# An antibody Fv across the helices and strands of a nuclease-like domain

A tyrosine on one of the target's helices, hydrogen-bonded to two acidic antibody side chains at once, is the landmark of this site. The target is a PD-(D/E)XK endonuclease-like domain-containing protein, and the binder is an antibody Fv. All structures and binding effects described here are computed, not measured.

Target sequence: MSIRHNCESSGCYIKKQTPDWGFLDNSFSGKIKISDMDGMVEANGHLLILEWKREGVAISDGQRIMFEKITTNSRITVYVIFGDPEYSIPKHIKIYKDGVIVNDKECAAENLKNYCTYWEKSVRELITDN

Starting Fv: VH: QVQLVQSGAEVVKPGASVKVSCKASGYTFILSFIHWVRQAPGQGLEWIGSIEAVDGNTNYAQKFQGRATLTVDTSISTAYMELSRLRSDDTAVYYCTRTRFLSYLLMDVWGKGTTVTVSS VL: DIVMTQTPLSLSVTPGQPASISCKSSQSLLRGEGQSTLSWYLQKPGQSPQSLIYKASNRASGVPDRFSGSGSGTDFTLKISRVEAEDVGVYYCGQATNLLRTFGSGTKVEIK

Predicted structure:
Amino acid sequence: MSIRHNCESSGCYIKKQTPDWGFLDNSFSGKIKISDMDGMVEANGHLLILEWKREGVAISDGQRIMFEKITTNSRITVYVIFGDPEYSIPKHIKIYKDGVIVNDKECAAENLKNYCTYWEKSVRELITDN
Amino acid sequence: QVQLVQSGAEVVKPGASVKVSCKASGYTFILSFIHWVRQAPGQGLEWIGSIEAVDGNTNYAQKFQGRATLTVDTSISTAYMELSRLRSDDTAVYYCTRTRFLSYLLMDVWGKGTTVTVSS
Amino acid sequence: DIVMTQTPLSLSVTPGQPASISCKSSQSLLRGEGQSTLSWYLQKPGQSPQSLIYKASNRASGVPDRFSGSGSGTDFTLKISRVEAEDVGVYYCGQATNLLRTFGSGTKVEIK
């Protein structure tokens, strides 16, 4: 499904659609601030977080530590998708689960769709092999 | 019950290739990774590589890059390991083992092993 | 590659006594906050390996509580509080910190 809007650029669209959370900057200790989340899906009490990166943009040390922490001993999986988020063109994926990267590979849109389908199947089939 | 059933022993000559199979049963094969681990006589465990069953994505130990080929046939829930240009020091027991996507750090089921003997 | 070094290479234990096996990695296995991606395996004579411990200290299903794992980062220990005859075999540590896996050289445990 494509996004339809009267903006001439994606920056215009994003500014009109996202709240300014700056008023909460002092609510957390240290340098903790509210971040945007690109996408999320819940199934069977599990959470899939979808994070876009443009090609060539590395995962920052802060994000890496966060992805490792939130996937450790948890029901959270993170897909970091590298490509062109404006036109929904994935090129590469890194998947975090259990505090580690479990996939790091080329990924086209059809591959990403399949990974999402299999993630849902996995979390619904959690009943152990018995 | 969850099982990984491996093909039988092989005796092969140096320079040849061998292909070992690992048939999965009792669970949803495409939701798992299959790892291959070998053990030469009197030696420790050596990881060869892994394959993700859903799309055939592979990772290999550097030592085996270019000689080992991992594949899957999801229609029969079977993983394969092919090792080419065999040498006498490739004589070993070859194990398959699985990790599940949601329990990636745990190799929870092992095959019984396939003995490959490379003799001149 | 992350190199895993086990000590001792062999261990002879009187039944009912404790045993301790060390594993040291060439790089930190720590991920997230407080999790180390280290596993312990036992290969009994004539059998396939089996998992004992994962995430440094979590027992795999069906593993008796006399087995415990500890350590973090680069230094890890497997302890058997009271060694029994069925604990004989070769113990391996292994890491899964990146897409590649490596094992230690093994520690053979025997009964005196």
């Amino acid at each position: 499904m494509s996004i339809r809007h009267n903006c001439e650029s994606s920056g215009c669209y994003i500014k009109k659609q996202t709240p300014d959370w700056g008023f909460l900057d002092n609510s957390f200790s240290g340098k903790i601030k509210i971040s945007d989340m690109d996408g999320m899906v819940e199934a069977n009490g599990h959470l899939l977080i979808l994070e876009w990166k443009r090609e060539g943009v590395a995962i920052s040390d802060g994000q890496r530590i966060m992805f490792e922490k939130i996937t450790t001993n948890s029901r959270i999986t993170v897909y970091v998708i590298f490509g062109d988020p404006e036109y929904s063109i994935p090129k590469h994926i890194k998947i975090y689960k259990d505090g580690v990267i479990v996939n790091d590979k080329e990924c086209a849109a059809e591959n990403l769709k399949n990974y999402c389908t299999y993630w849902e199947k996995s979390v619904r089939e959690l009943i152990t092999d018995n | 019950q969850v099982q990984l059933v491996q093909s039988g022993a092989e005796v092969v000559k140096p320079g040849a290739s061998v292909k070992v199979s690992c048939k999965a049963s009792g669970y949803t094969f495409i939701l798992s990774f299959i790892h291959w681990v070998r053990q030469a006589p009197g030696q420790g465990l050596e990881w060869i590589g892994s394959i993700e069953a859903v799309d055939g994505n592979t990772n290999y130990a550097q030592k085996f890059q270019g000689r080992a080929t991992l594949t899957v046939d999801t229609s029969i829930s079977t993983a394969y390991m092919e090792l080419s240009r065999l040498r006498s020091d490739d004589t070993a027991v070859y194990y398959c083992t699985r990790t599940r996507f949601l329990s990636y750090l745990l190799m929870d089921v092992w095959g019984k092993g396939t003995t490959v003997t490379v003799s001149s | 590659d992350i190199v895993m070094t086990q000590t001792p290479l062999s261990l002879s234990v009187t039944p009912g006594q404790p045993a301790s096996i060390s594993c040291k990695s060439s790089q930190s296995l720590l991920r997230g906050e407080g999790q180390s991606t280290l596993s312990w395996y036992l290969q009994k004579p004539g059998q396939s390996p089996q998992s004992l411990i994962y995430k440094a200290s979590n027992r795999a299903s069906g593993v008796p509580d006399r087995f415990s794992g500890s350590g973090s980062g680069t230094d890890f220990t497997l302890k058997i509080s009271r060694v029994e005859a069925e604990d004989v075999g070769v113990y391996y540590c292994g890491q899964a910190t990146n897409l590649l896996r490596t094992f230690g050289s093994g520690t053979k445990v025997e009964i005196k």

Numbering is sequential along each chain, not by an antibody scheme. The landmark is target Tyr115, whose partners are heavy-chain Glu52 and Asp55. The light chain lies over the target's Glu68 helix, and both chains reach the strand carrying Val100. Each variant is built on, and compared with, the best design so far: the baseline.

## Heavy-chain CDR3 and the flanking CDR1 loops

In the computational screen, heavy-chain arginine 100 to phenylalanine is predicted to weaken binding. The arginine forms a salt bridge with target Asp129, whereas the ring finds no lasting partner. Nearby, heavy-chain Tyr104 loses its backbone hydrogen bond to target Asp98. An acidic loop probably has little to offer an uncharged aromatic.

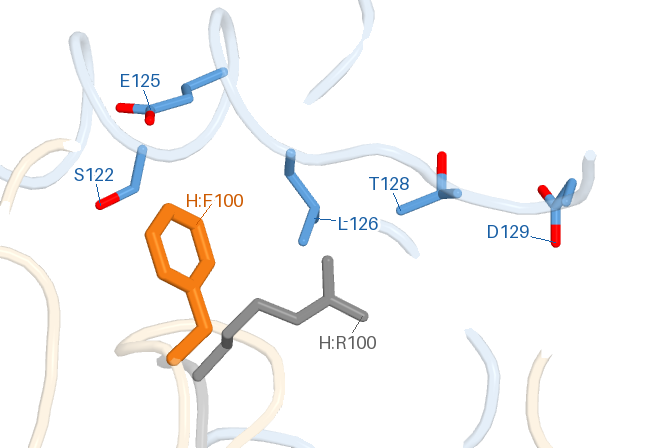
Heavy-chain arginine 100 (old side chain, gray) to phenylalanine (new, orange), with target residues including Leu126 and Asp129 in blue. Dashes in these pictures mark polar contacts in a single prediction; only those that persist from model to model count as bonds in the text.

Grafting heavy-chain serine 103 to asparagine and light-chain threonine 37 to isoleucine onto the baseline improves its predicted grip, and both are carried forward. Position 103 only grazes target Asp98 before and after, while position 37 keeps packing on target Val100. Isoleucine is plausibly the better nonpolar match for a valine, though the two mutations cannot be separated here.

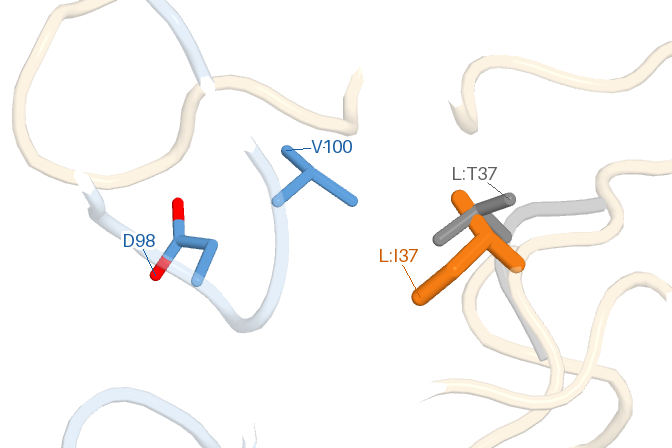
Light-chain threonine 37 to isoleucine, with target Asp98 and Val100.

Bearing heavy-chain threonine 28 to proline and asparagine 103 to arginine, the Fv is expected to bind less strongly. Proline rests against target Glu125 but cannot supply the threonine's hydrogen bond, and the arginine merely brushes target Asp98 and Leu126. The lost bond may be the cost.

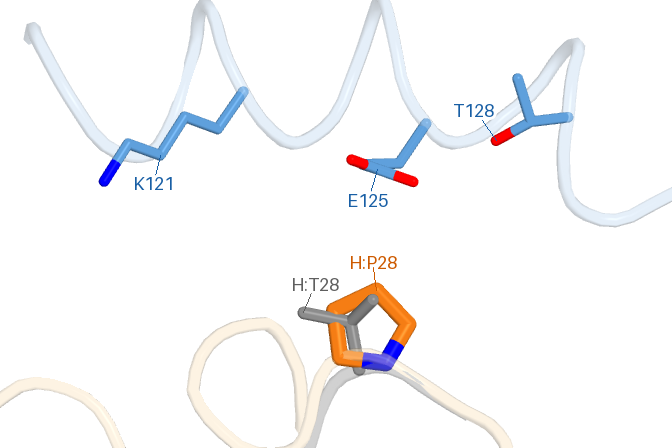
Heavy-chain threonine 28 to proline, with target Lys121, Glu125 and Thr128.

Checked in silico, heavy-chain tyrosine 104 to phenylalanine with light-chain arginine 31 to phenylalanine looks like a major downgrade. The tyrosine normally covers target Val100 and Val102 and makes the backbone bond to Asp98, while the arginine lies against target Glu68. The variant yields no reliable bound structure, so we cannot say which change does the damage.

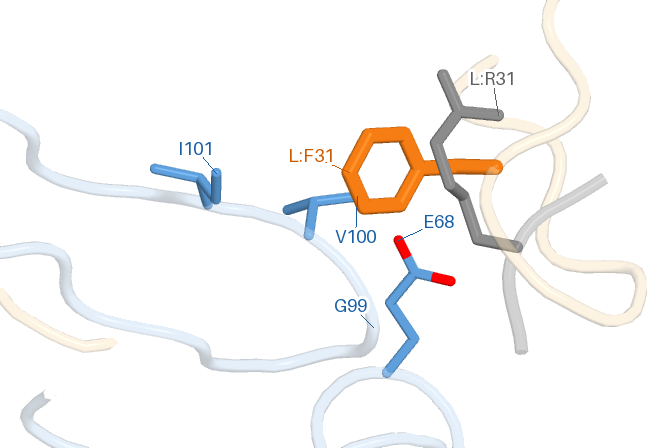
Light-chain arginine 31 to phenylalanine, with target Glu68, Gly99, Val100 and Ile101.

The heavy-chain leucine 105 to phenylalanine variant probably binds far worse, going by the model. The ring touches the same target residues, Asp98 and Val100, but the Fv shifts, and heavy-chain Leu31 lets go of target Ser122 and Glu125. The larger, flatter side chain seems to fit only by displacing the rest of the interface.

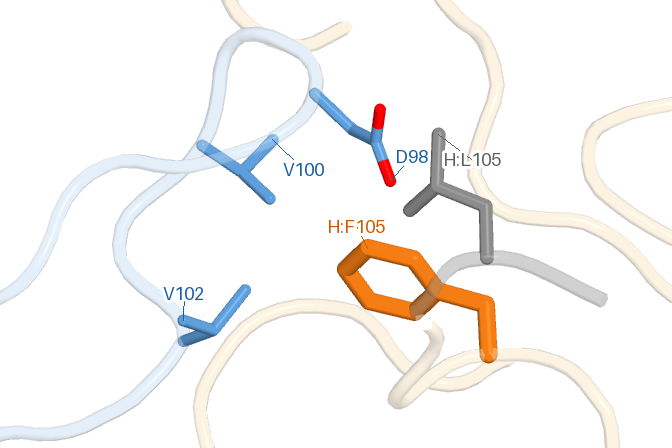
Heavy-chain leucine 105 to phenylalanine, with target Asp98, Val100 and Val102.

## The Glu68 and Tyr115 helices

Heavy-chain tyrosine 27 to phenylalanine with light-chain glycine 32 to tyrosine is predicted to weaken binding sharply. Position 27 has no persistent target contact in either form. The new tyrosine leans on target Lys69, but the glycine's backbone hydrogen bond to Glu68 is gone, as is the one from heavy-chain Tyr104 to target Asp98. Bulk at position 32 may keep the loop from sitting close to the helix.

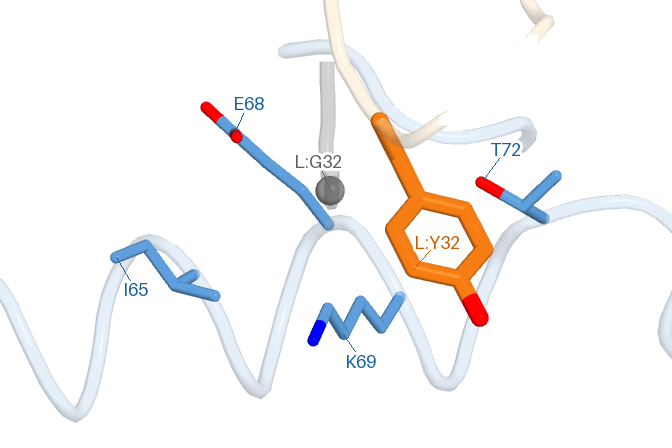
Light-chain glycine 32 to tyrosine, with target Ile65, Glu68, Lys69 and Thr72.

Adding heavy-chain valine 54 to leucine tightens the modelled grip, and this becomes the baseline. Valine packs on target Tyr118 alone, while leucine reaches both Tyr118 and Tyr115. Heavy-chain Glu52 also gains packing on Tyr115. The extra length likely lets one aliphatic side chain cover two rings lying a helical turn apart.

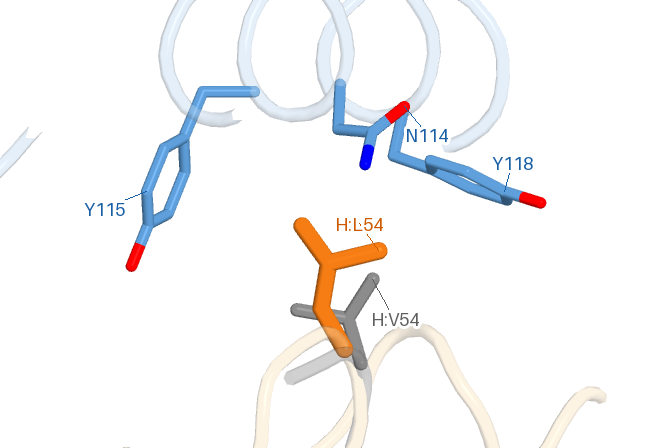
Heavy-chain valine 54 to leucine, with target Asn114, Tyr115 and Tyr118.

## Along the Val100 strand and its surroundings

With heavy-chain phenylalanine 101 to arginine and light-chain leucine 99 to arginine, the Fv is computed to bind much less strongly. At position 101, packing on target Thr77, Ile95 and Lys97 gives way to contact with Tyr115. At position 99, the arginine keeps target Ile101, Val102 and Asp104 but loses Asn103. Both mutations put charge against partly hydrophobic surface, which probably costs desolvation with no salt bridge in return.

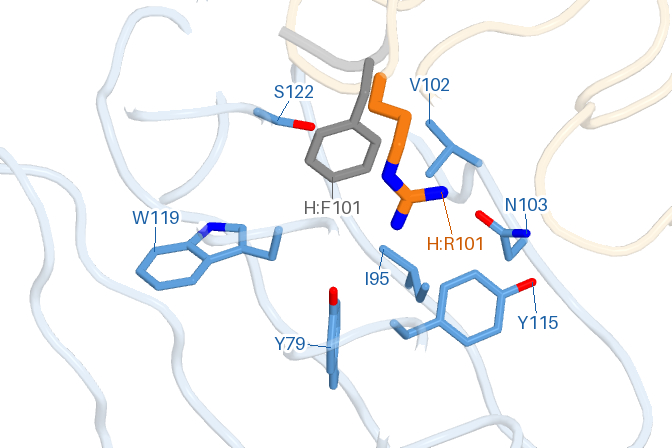
Heavy-chain phenylalanine 101 to arginine, with target residues including Ile95, Val102, Tyr115 and Trp119.

Light-chain arginine 31 to glycine looks, in silico, like a large step down. The arginine packs on target Glu68, whereas glycine hardly reaches Glu68 or Gly99. Across the interface, heavy-chain Asp55 loses its hydrogen bond and packing with target Tyr115. As the only mutation here, it suggests that this long side chain helps seat the whole Fv.

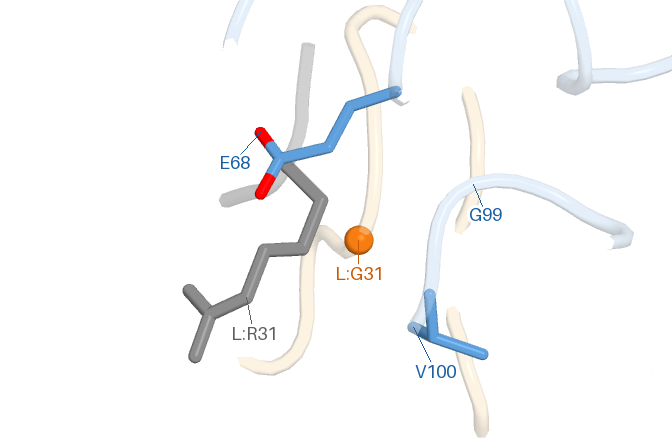
Light-chain arginine 31 to glycine, with target Glu68, Gly99 and Val100.

The variant combining light-chain glycine 32 to alanine and isoleucine 37 to valine is expected to bind worse. Alanine keeps the backbone bond to target Glu68 and adds packing on Ile65, Glu68 and Lys69. However, light-chain Arg31 moves off Glu68, and light-chain Glu33 loses its salt bridge to Lys69. The shorter valine scarcely reaches target Val100, so either mutation could be responsible.

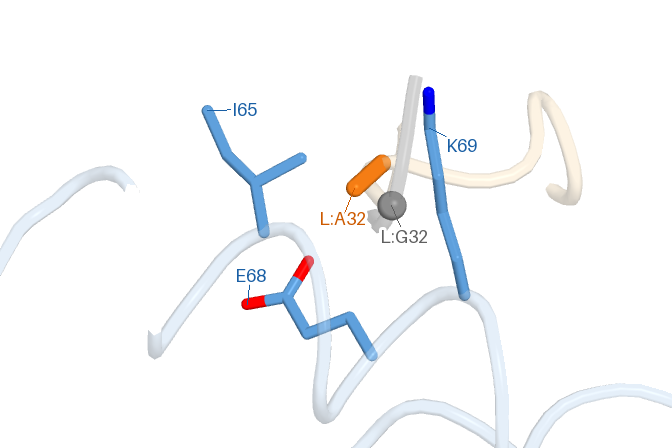
Light-chain glycine 32 to alanine, with target Ile65, Glu68 and Lys69.

The screen predicts that heavy-chain aspartate 55 to serine with leucine 105 to proline greatly weakens binding. No dependable complex emerges, leaving only general chemistry as a guide. Serine cannot reproduce the aspartate's salt bridge to target Lys105 and may not reach Tyr115. Proline could distort CDR3 where leucine rests on target Asp98 and Val100.

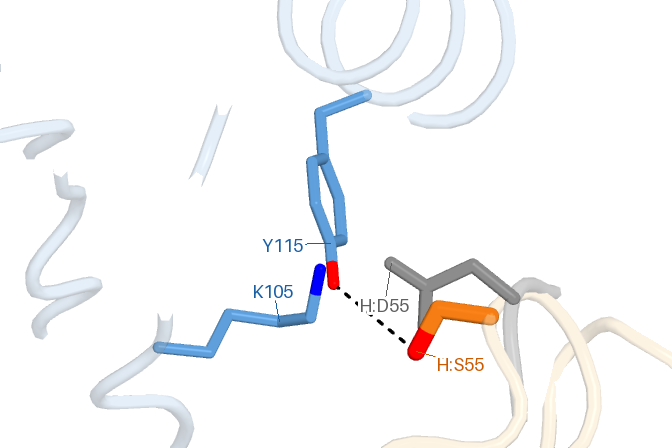
Heavy-chain aspartate 55 to serine, with target Lys105 and Tyr115.

Placing light-chain leucine 99 to threonine on the baseline loosens its predicted grip substantially. Leucine lies along the target strand from Ile101 to Asp104, while threonine only skims Ile101. Heavy-chain Tyr104 also comes off target Val100. Taken with the arginine variant, this suggests the position needs both reach and a nonpolar surface.

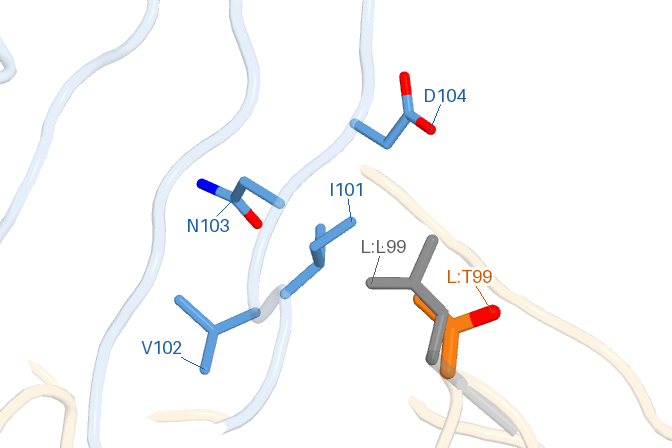
Light-chain leucine 99 to threonine, with target Ile101, Val102, Asn103 and Asp104.

## Heavy-chain CDR2 and light-chain CDR1

Carrying heavy-chain aspartate 55 to glutamate and light-chain asparagine 98 to aspartate, the Fv is predicted to bind more strongly, and both mutations join the baseline. Glutamate gives up the salt bridge to target Lys105 and the hydrogen bond to Tyr115. It instead hydrogen-bonds to Asn111 and Asn114, while packing on Asn111 and Tyr115. Light-chain position 98 goes from no stable contact to a glancing one with target Ile101, and heavy-chain Phe101 loses its packing. The new bonds are a plausible source of the gain, but glutamate is not tested alone.

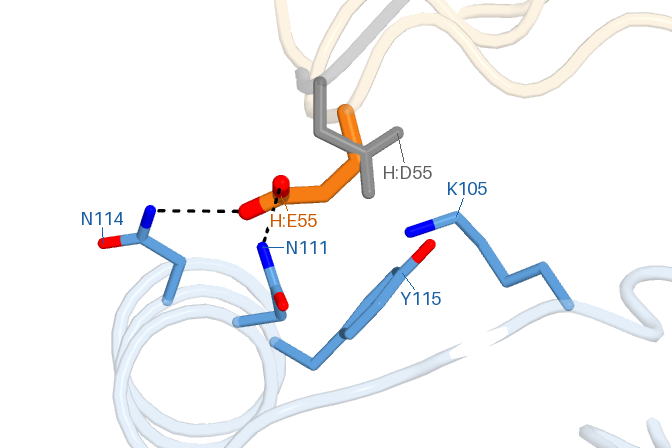
Heavy-chain aspartate 55 to glutamate, with target Lys105, Asn111, Asn114 and Tyr115.

Heavy-chain leucine 54 to valine with light-chain glycine 32 to serine comes out of the calculation as a downgrade. Valine now touches target Asn114 as well as both tyrosines, so the contacts there do not explain the drop. Serine keeps the backbone bond to target Glu68 and adds another hydrogen bond to it. Yet, as in the alanine variant, light-chain Arg31 leaves Glu68 and the salt bridge from light-chain Glu33 to target Lys69 breaks. Even a small side chain at position 32 may unsettle its neighbours.

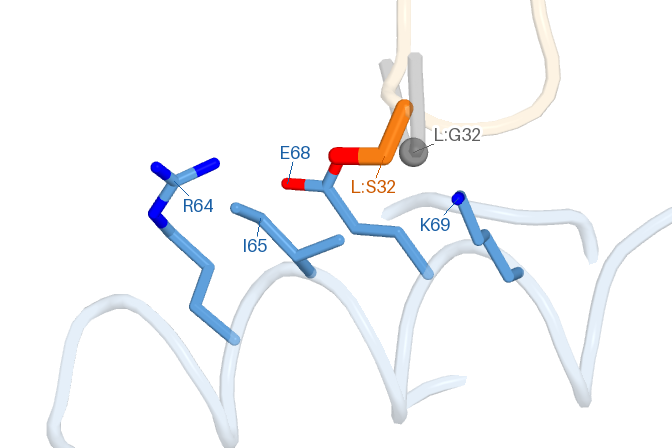
Light-chain glycine 32 to serine, with target Arg64, Ile65, Glu68 and Lys69.

The variant with light-chain glycine 32 to tyrosine and alanine 96 to glutamate is modelled as binding far worse. Tyrosine, this time against target Ile65, again forfeits the backbone bond to Glu68, and light-chain Arg31 loses its packing there. Alanine 96 grazes target Val100, and the glutamate does little more, bringing a charge beside Val100 and Ile101. Two poor results with different partner mutations cast suspicion on the tyrosine.

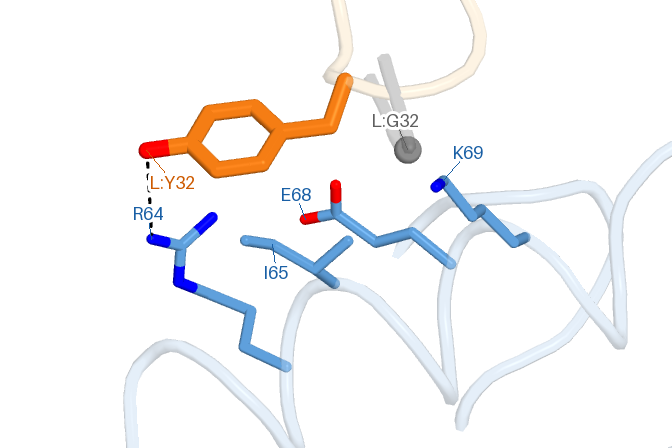
Light-chain glycine 32 to tyrosine, with target Arg64, Ile65, Glu68 and Lys69.

Light-chain arginine 31 to lysine with isoleucine 37 to threonine is predicted to weaken binding. Lysine keeps the packing on target Glu68 and adds a salt bridge, but threonine falls almost out of contact with target Val100. That loss fits the other results at position 37, although the lysine may contribute.

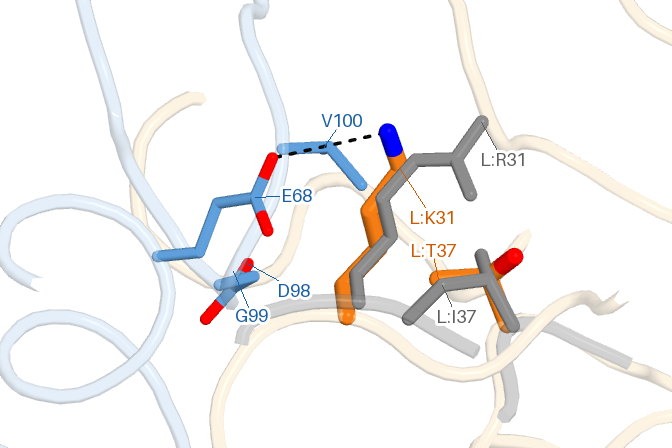
Light-chain arginine 31 to lysine and isoleucine 37 to threonine, with target Glu68, Asp98, Gly99 and Val100.

## The interface as a whole

The best design carries heavy-chain valine 54 to leucine, aspartate 55 to glutamate and serine 103 to asparagine, plus light-chain threonine 37 to isoleucine and asparagine 98 to aspartate. It is predicted to bind far better than the starting Fv, with a confidently modelled interface.

Final Fv: VH: QVQLVQSGAEVVKPGASVKVSCKASGYTFILSFIHWVRQAPGQGLEWIGSIEALEGNTNYAQKFQGRATLTVDTSISTAYMELSRLRSDDTAVYYCTRTRFLNYLLMDVWGKGTTVTVSS VL: DIVMTQTPLSLSVTPGQPASISCKSSQSLLRGEGQSILSWYLQKPGQSPQSLIYKASNRASGVPDRFSGSGSGTDFTLKISRVEAEDVGVYYCGQATDLLRTFGSGTKVEIK

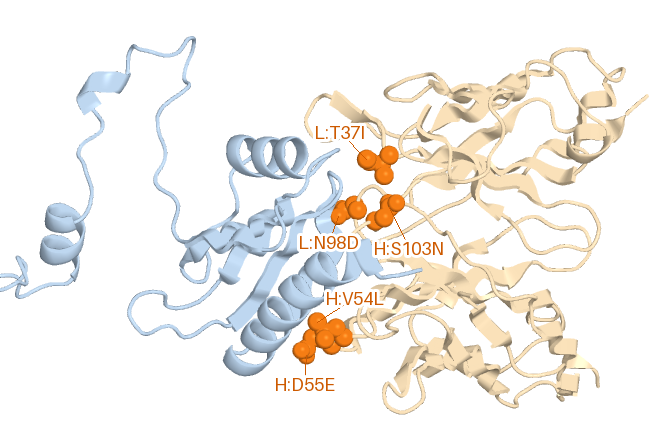
The whole final complex, with the target in pale blue, the Fv in pale orange and side chains that differ from the start as orange spheres.

On the hydrophobic patches, the predictions favor aliphatic side chains of the right length. That means leucine at heavy-chain 54 over target Tyr115 and Tyr118, at heavy-chain 105 beside target Val100, and at light-chain 99 along the target strand. Single mutations support each of these. Isoleucine at light-chain 37, also against Val100, rests on paired mutations, as does keeping the aromatics at heavy-chain 101 and 104.

On the polar patches, they favor heavy-chain Arg100 opposite target Asp129 and a long basic residue at light-chain 31 against target Glu68. Less certainly, they favor heavy-chain Glu55 reaching target Asn111 and Asn114, heavy-chain Thr28 bonding to target Glu125, and glycine at light-chain 32, its backbone bound to Glu68.

They disfavor aromatic bulk at heavy-chain 105 or light-chain 32, shorter side chains at light-chain 31, 37 or 99, and new positive charge against the hydrophobic strand surface. An added contact is not enough in these models if it comes with the loss of those around it.